Design review of a minibinder against a COQ10 START domain protein

The target was the coenzyme Q-binding protein COQ10 START domain-containing protein from Pseudomonadota.

Target sequence: MLQVFERSQDFQADPESILTLINDFESYKTFLPGCLDSKKLSADSDPFVRGLLVFGFLSNTYEFESANQTDGYNVKIDQITGPFSIFSASWKLRSLESGATNVLFQASFQLPFFLKIFARQGVVDAMGEKFLNAFAGQLSK

Starting binder sequence: GNYSSSEKLKRMISQALFMIPLFLFAAEEDDEEDEEEEEEELIKKLMDGIYEGLKKFMPEEEAKEFMKLLREEL

This is the structural model for those sequences.
Amino acid sequence: MLQVFERSQDFQADPESILTLINDFESYKTFLPGCLDSKKLSADSDPFVRGLLVFGFLSNTYEFESANQTDGYNVKIDQITGPFSIFSASWKLRSLESGATNVLFQASFQLPFFLKIFARQGVVDAMGEKFLNAFAGQLSK
Amino acid sequence: GNYSSSEKLKRMISQALFMIPLFLFAAEEDDEEDEEEEEEELIKKLMDGIYEGLKKFMPEEEAKEFMKLLREEL
Repeated sequence: MLQVFERSQDFQADPESILTLINDFESYKTFLPGCLDSKKLSADSDPFVRGLLVFGFLSNTYEFESANQTDGYNVKIDQITGPFSIFSASWKLRSLESGATNVLFQASFQLPFFLKIFARQGVVDAMGEKFLNAFAGQLSK
Repeated sequence: GNYSSSEKLKRMISQALFMIPLFLFAAEEDDEEDEEEEEEELIKKLMDGIYEGLKKFMPEEEAKEFMKLLREEL
């Protein structure tokens, strides 16, 4: 069954700053809790920005690799390596007259059958909100 | 040969190992007291959930062996 996380939230930053942060994989390790390392894997000439995120637990590390496709104020994110059977996410930005930006973040995913304990909506919501709050916090600095 | 079955098992273990810390991260932020005890109970609950999911699609002996291998990686 497909799980969905969707939030609309105003960030106190201009859209270009938000786009820059979304695609700056080198900086994720400085603000995403639990992220031990992060790298940009693509060359500047590539049509997609590819990133690798490394998370740690006990003595082990785990990787999530994704590709971002930016078109104007829209970013589409696809999983290259990770735990999901299906994964898709997007950022949609809209400039506000206040100088803030409305951010619509949508993610949908499916886990393998034996991991459905992790797909409870309360856990999904908590994880998505922590992710978005980390971005909003970084952009407020 | 049988290398594809072994690779599938390794992939399934990796997926579980990925999701456990993400779930703990999602649950962690505001309940700092008794963190170690709560974390151990949460991990046990997650492991039980994985086991119950496996039993729906494979013999119990195979599910137990999977859980043994998963615990060894933690």

All structures and effects on binding were computed with a model, and none was measured.

The first variant combined Q15→L and F25→N in the binder's first helix. Q15 had rested on target P83 and hydrogen-bonded to its backbone, while F25 lay against target P33 and K130. Predicted binding went down, and the starting design was kept. The variant could not be placed reliably, but losing a hydrogen-bonding group, an aromatic contact or both may have hurt.

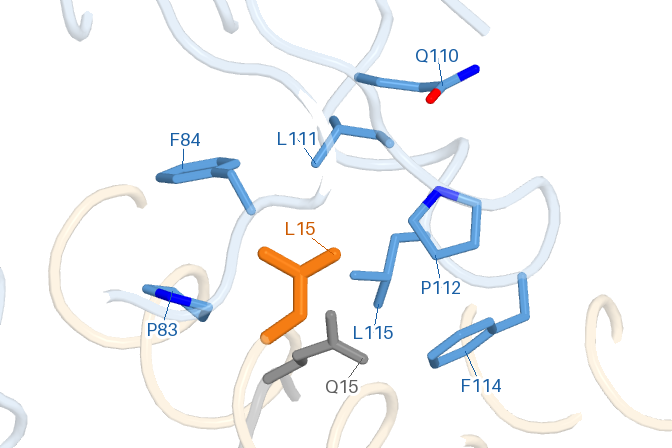
Q15→L near target P83, P112 and F114, with the old side chain gray, the new one orange and target residues blue. Throughout, dashed lines are the polar contacts of just the one model drawn; the text counts only contacts that most of the models share.

Q15→I was next paired with F18→M. Q15 had touched target P83, and F18, a turn along the helix, had spanned target Y62, E63, F64 and P83. Modelled binding was far weaker, with no dependable pose. A flexible methionine may be a poor replacement for a broad ring, although isoleucine could share the blame.

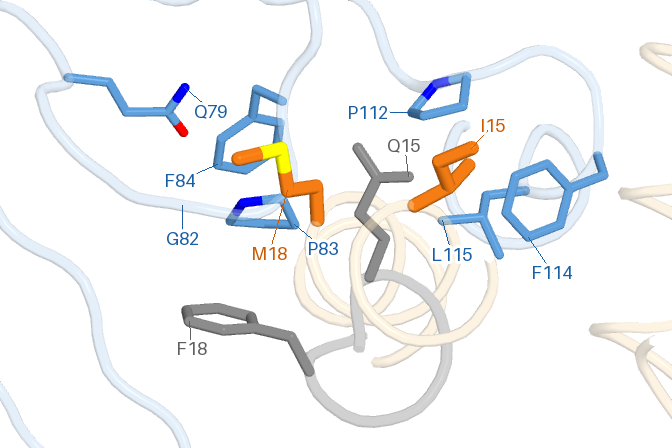
F18→M and Q15→I, overlaid on the earlier pose, near target P83, F84 and F114.

L46→K changed a second-helix leucine that sat on target I117 and F118, and L74→A shortened the binder's C-terminal residue, which touched target F57. The computed effect was a reduction in binding. The pose was uncertain, though both substitutions plausibly deprived nonpolar target residues of a matching partner.

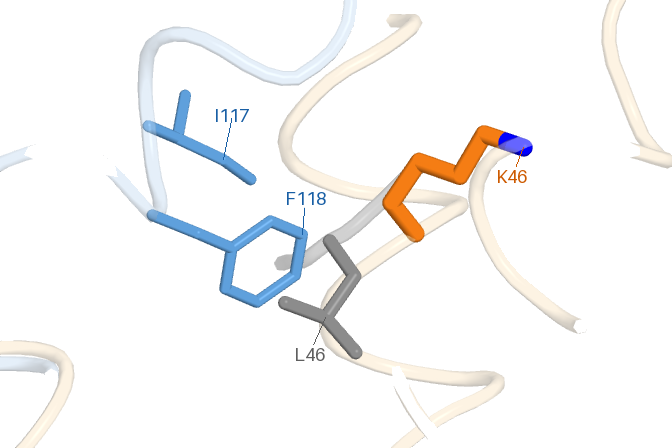
L46→K beside target I117 and F118.

G49→S and F57→W enlarged two second-helix residues. G49 had grazed target F114 and I117, and the binder's F57 had leaned on target F113. This variant was predicted to bind less tightly than the starting design. No clear pose emerged, so crowding against that target loop was only a possible explanation.

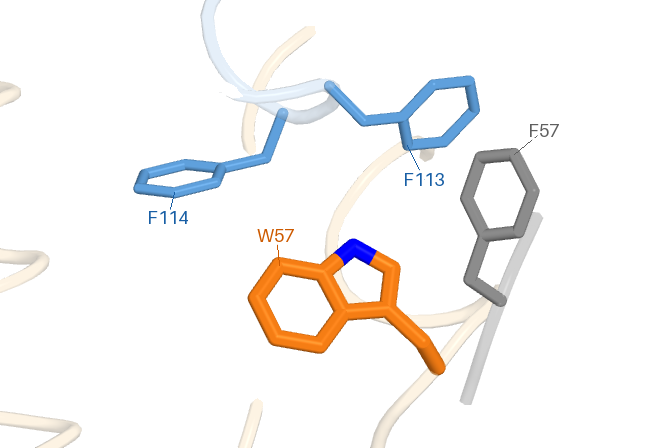
Binder F57→W beside target F113 and F114.

In the first helix, M19→F replaced a residue touching target P83, L111 and F118, and F23→V one touching target F118 and V123. Predicted binding fell sharply, and the placement was unreliable. A rigid ring may not have fitted where methionine did, but its effect could not be separated from the valine's.

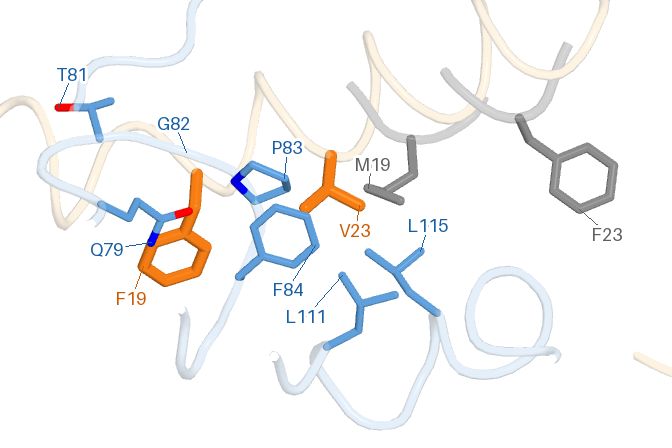
M19→F and F23→V, overlaid on the earlier pose, near target P83, F84 and L111.

E39→Q and K45→F removed two charges from the second helix. E39 had only brushed target F57, and K45 had no consistent partner. Modelled binding was stronger, making this the best design so far, and both substitutions were carried forward. Q39 remained marginal, whereas F45 settled against target I117. Covering that nonpolar side chain was a likely benefit, though neither substitution was tried alone.

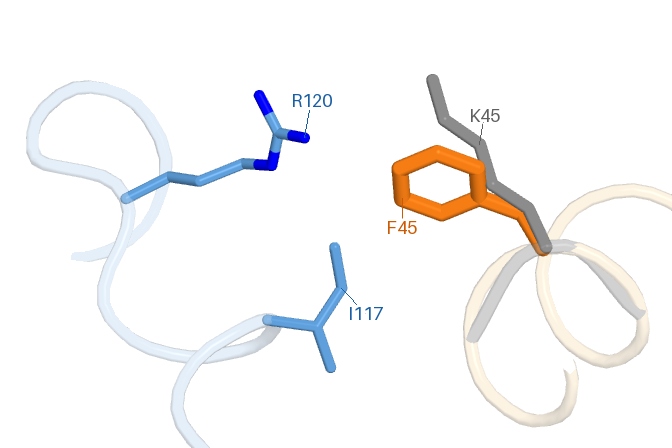
K45→F beside target I117 and R120.

E29→D shortened a binder loop residue that grazed target K130, and K56→E reversed a second-helix charge that had no steady contact in this design. Judged against the best design so far, the predicted effect was about neutral, and neither was kept. E56 formed a salt bridge with target K116, but D29 had no lasting contact and binder L22 lost target M127. The gain and losses may have cancelled.

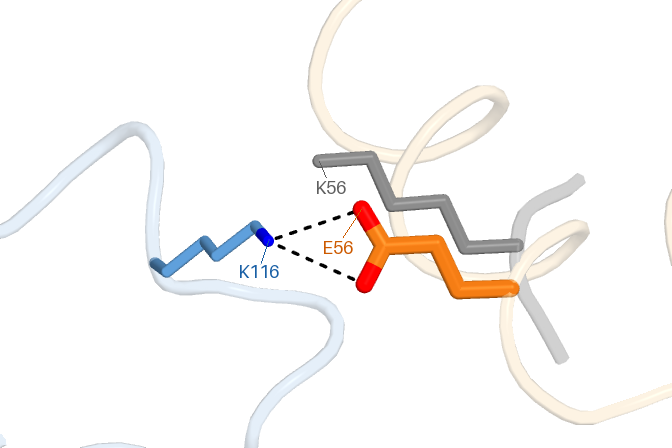
K56→E beside target K116.

F57→G removed the binder's second-helix ring that lay on target F113. Taken alone, this substitution was predicted to tighten binding, and it was retained. G57 hardly reached F113, so the contacts did not explain the gain. Together with the earlier tryptophan variant, it suggested that bulk here hindered the fit against the target loop.

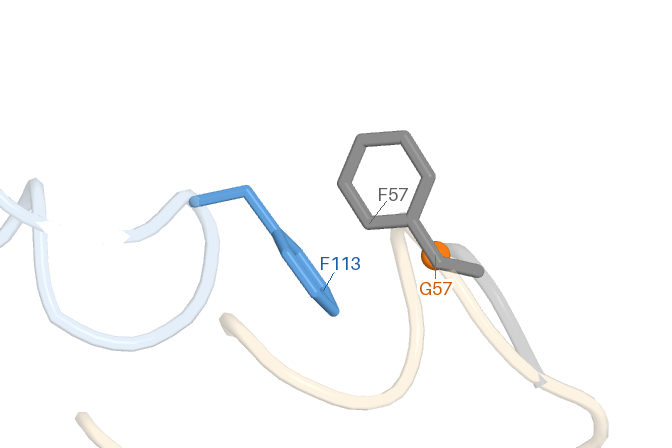
Binder F57→G beside target F113.

P21→G and L24→V trimmed two first-helix residues that both rested on target F57. Computed binding stayed about level, and the pair was set aside. V24 held its contact, G21 barely reached the ring, and binder M19 gained target F84. This edge of the interface appeared to tolerate smaller residues.

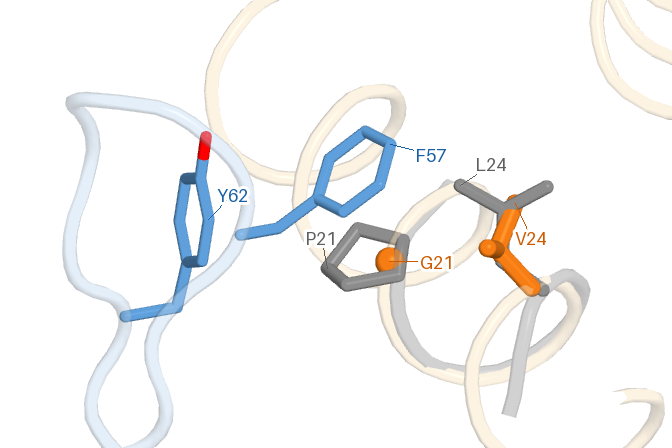
P21→G and L24→V near target F57 and Y62.

M12→A and F18→V also reduced first-helix side chains. M12 had touched target F113 and F114, and F18 had covered target F55, Y62, E63, F64 and P83. Predicted binding afterwards was far weaker. A12 retained only F114, V18 only Y62 and P83, and binder L22 lost target M127. The shorter side chains probably left this aromatic surface poorly filled.

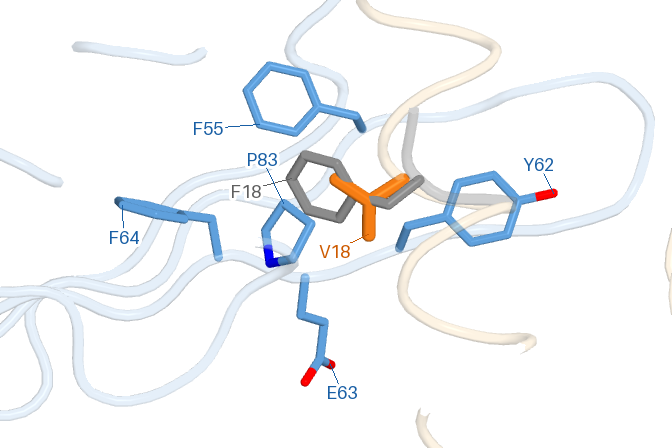
F18→V among target F55, Y62, E63, F64 and P83.

L17→N put a polar amide where the first helix met target Y62, and I20→F put a ring where it met target F57. The modelled effect was a large reduction in binding. Without a trustworthy pose, lost nonpolar contact at position 17 and crowding at position 20 both remained possible causes.

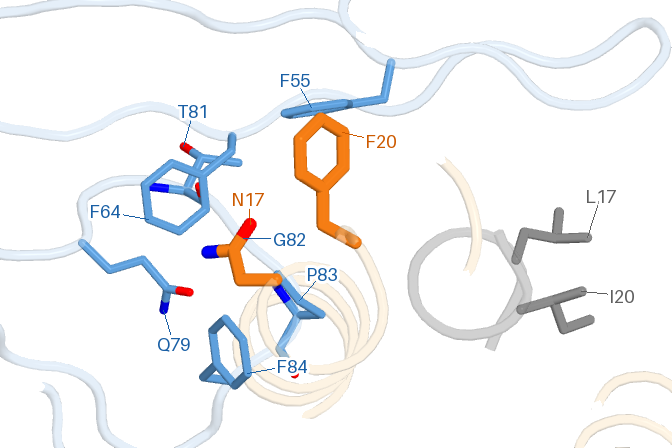
I20→F and L17→N, overlaid on the earlier pose, near target F55, F64 and P83.

P21→G returned alongside G53→D in the second helix. P21 had rested on target F57, while G53 had skimmed target F113 and F114. The variant was predicted to bind more tightly and became the best design so far. G21 again made little contact, but D53 lay against target F114 and K116 and hydrogen-bonded to the backbone of K116 and I117. Binder L17, L22 and F25 gained target F57, F55 and G34, respectively, while binder Q15 lost its packing on P83, F18 lost F64, and F25 lost a backbone hydrogen bond to K130. A carboxylate suits the free backbone NH groups at the start of a target helix, which could explain the gain, although G53→D was never tested alone.

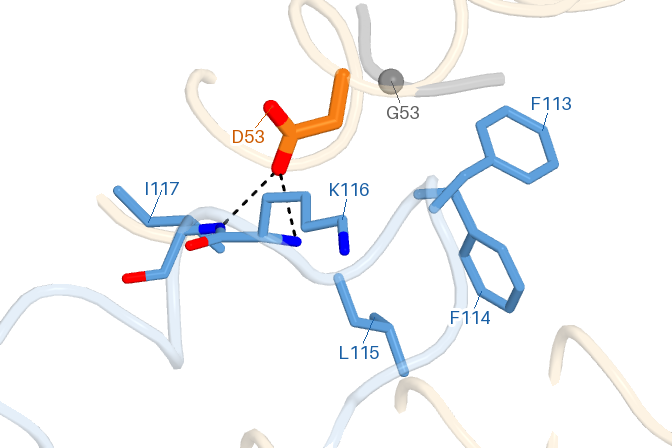
G53→D beside target F114, K116 and I117.

Q15→I was then combined with L22→R in the first helix. Q15 by now only brushed target P83, P112, F114 and L115, whereas L22 sat on target F55 and M127. Computed binding dropped steeply, and no reliable pose was found. Burying a charge against nonpolar residues was a plausible cost, but both variants containing I15 had fared badly.

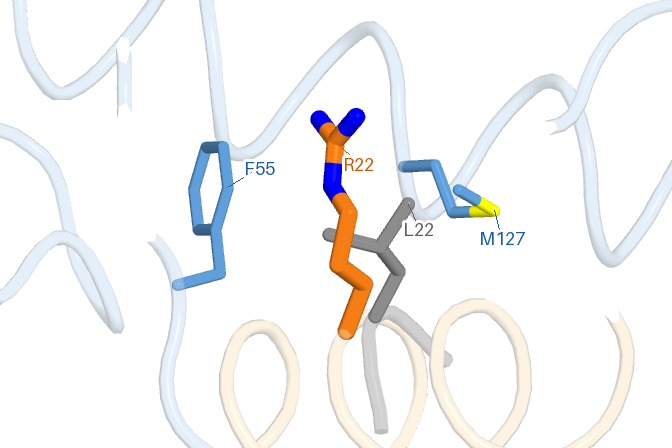
L22→R, overlaid on the earlier pose, near target F55 and M127.

S14→H enlarged a first-helix residue that grazed target Y62, and F23→A removed a ring from target F118 and V123. Predicted binding was stronger, and both were carried forward. H14 lay against Y62, A23 still touched F118, and binder A26 gained target A126. Histidine may have supplied useful ring contact, and alanine may have let the helix settle closer. Since valine at position 23 had been part of a much poorer variant, small size was no guarantee.

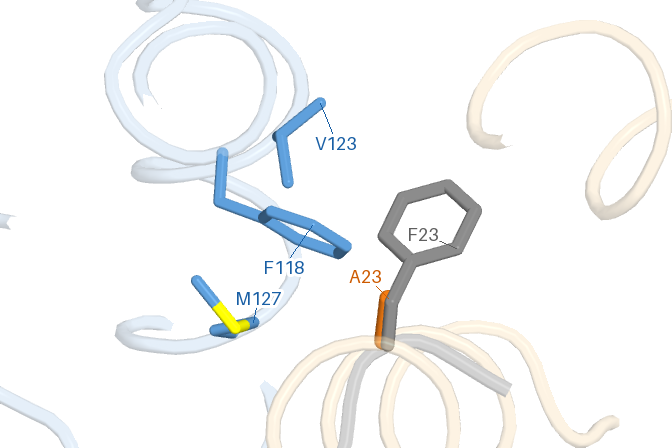
F23→A near target F118, V123 and M127.

M19→E put a charge on the first helix amid target P83, F84, L111, F118 and M127, while L74→M altered the terminal contact with target F57. The computed effect was a large reduction in binding. The binder shifted, with E19 touching target L111 and hydrogen-bonding to the backbone of F113, F114 and L115, and M74 moving to target L58. Despite some new contacts elsewhere, binder M12 lost target F114, and L17 lost target F57 and Y62. The nonpolar pocket probably could not accommodate a carboxylate.

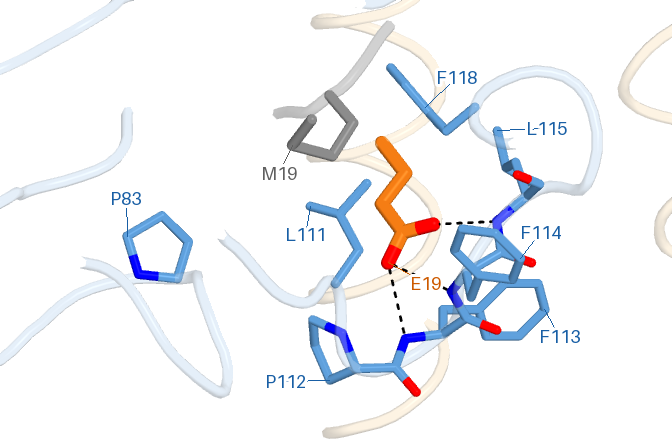
M19→E near target L111, F113, F114 and L115.

Q15→L and L17→S changed first-helix residues that had touched target F114 and target F57 and Y62, respectively. This variant was predicted to bind less tightly than the best design so far. L15 reached target Y62, P83 and L115, and S17 hydrogen-bonded to target N60. Binder H14 gained target N60 and T61, and F18 gained target F57, but F18 lost E63, and both F18 and M19 lost P83. The new contacts apparently did not repay the disturbed central packing.

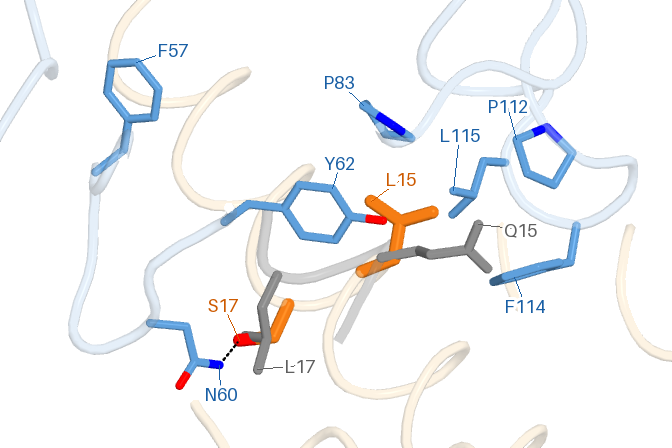
Q15→L and L17→S near target F57, N60, Y62 and P83.

G21→K added a long, charged side chain where the first helix skimmed target F57, and F45→W enlarged the second-helix ring on target I117. Predicted binding went down sharply. K21 lay on F57 and W45 reached target I117, R120 and V123, but binder F18, I20 and L22 lost target E63, F57 and F55, respectively. Extra bulk at the edges may have pried the central helix out of place.

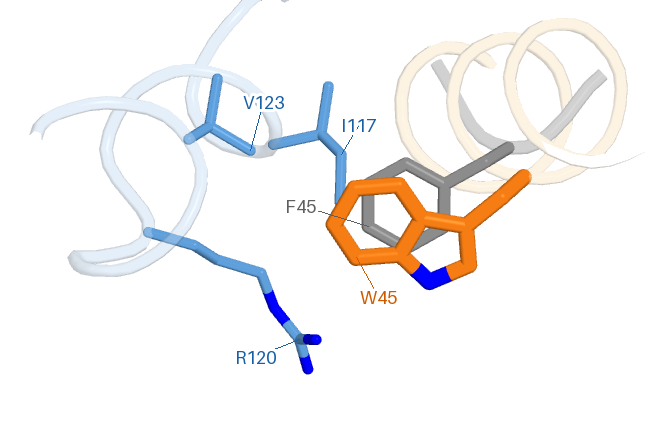
F45→W beside target I117, R120 and V123.

The best design overall carried S14→H, P21→G, F23→A, E39→Q, K45→F, G53→D and F57→G. Its interface was modelled with confidence, and its predicted binding was far better than the starting design's.

Final binder sequence: GNYSSSEKLKRMIHQALFMIGLALFAAEEDDEEDEEEEQEELIKFLMDGIYEDLKKGMPEEEAKEFMKLLREEL

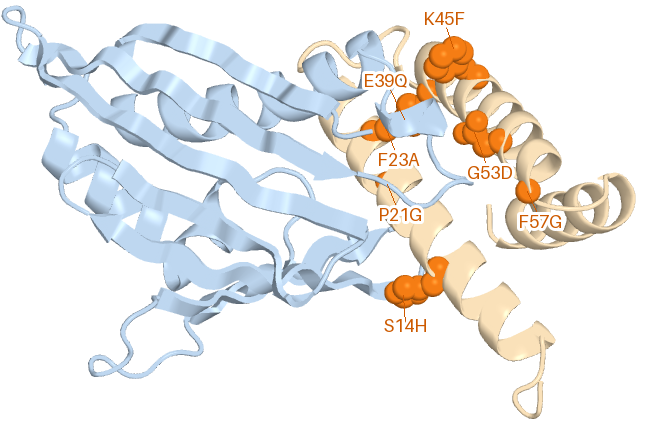
The final complex, with the target pale blue, the binder pale orange and side chains that differ from the start as orange spheres.

The predictions favored a largely nonpolar first helix fitted to the target's aromatic surface. It offered a ring at position 18 for target F55, Y62 and P83, and a flexible methionine at 19 for target F84, L111, F118 and M127. Around these, binder M12 covered target F113 and F114, L17 and I20 met target F57, and L22 met target F55. On the second helix, the favored design set nonpolar F45, L46 and I50 against target L115, I117 and F118, and offered D53 to the backbone of target K116 and I117. It also had histidine at binder position 14 and small residues at 21, 23 and 57, though only the glycine at 57 was tested by itself. The predictions went against variants that put charge at binder positions 19, 22 or 46, made 17 polar, shrank 18, or enlarged 21 and 45 together, and extra contacts did not help where they came with a disrupted fit of the first helix.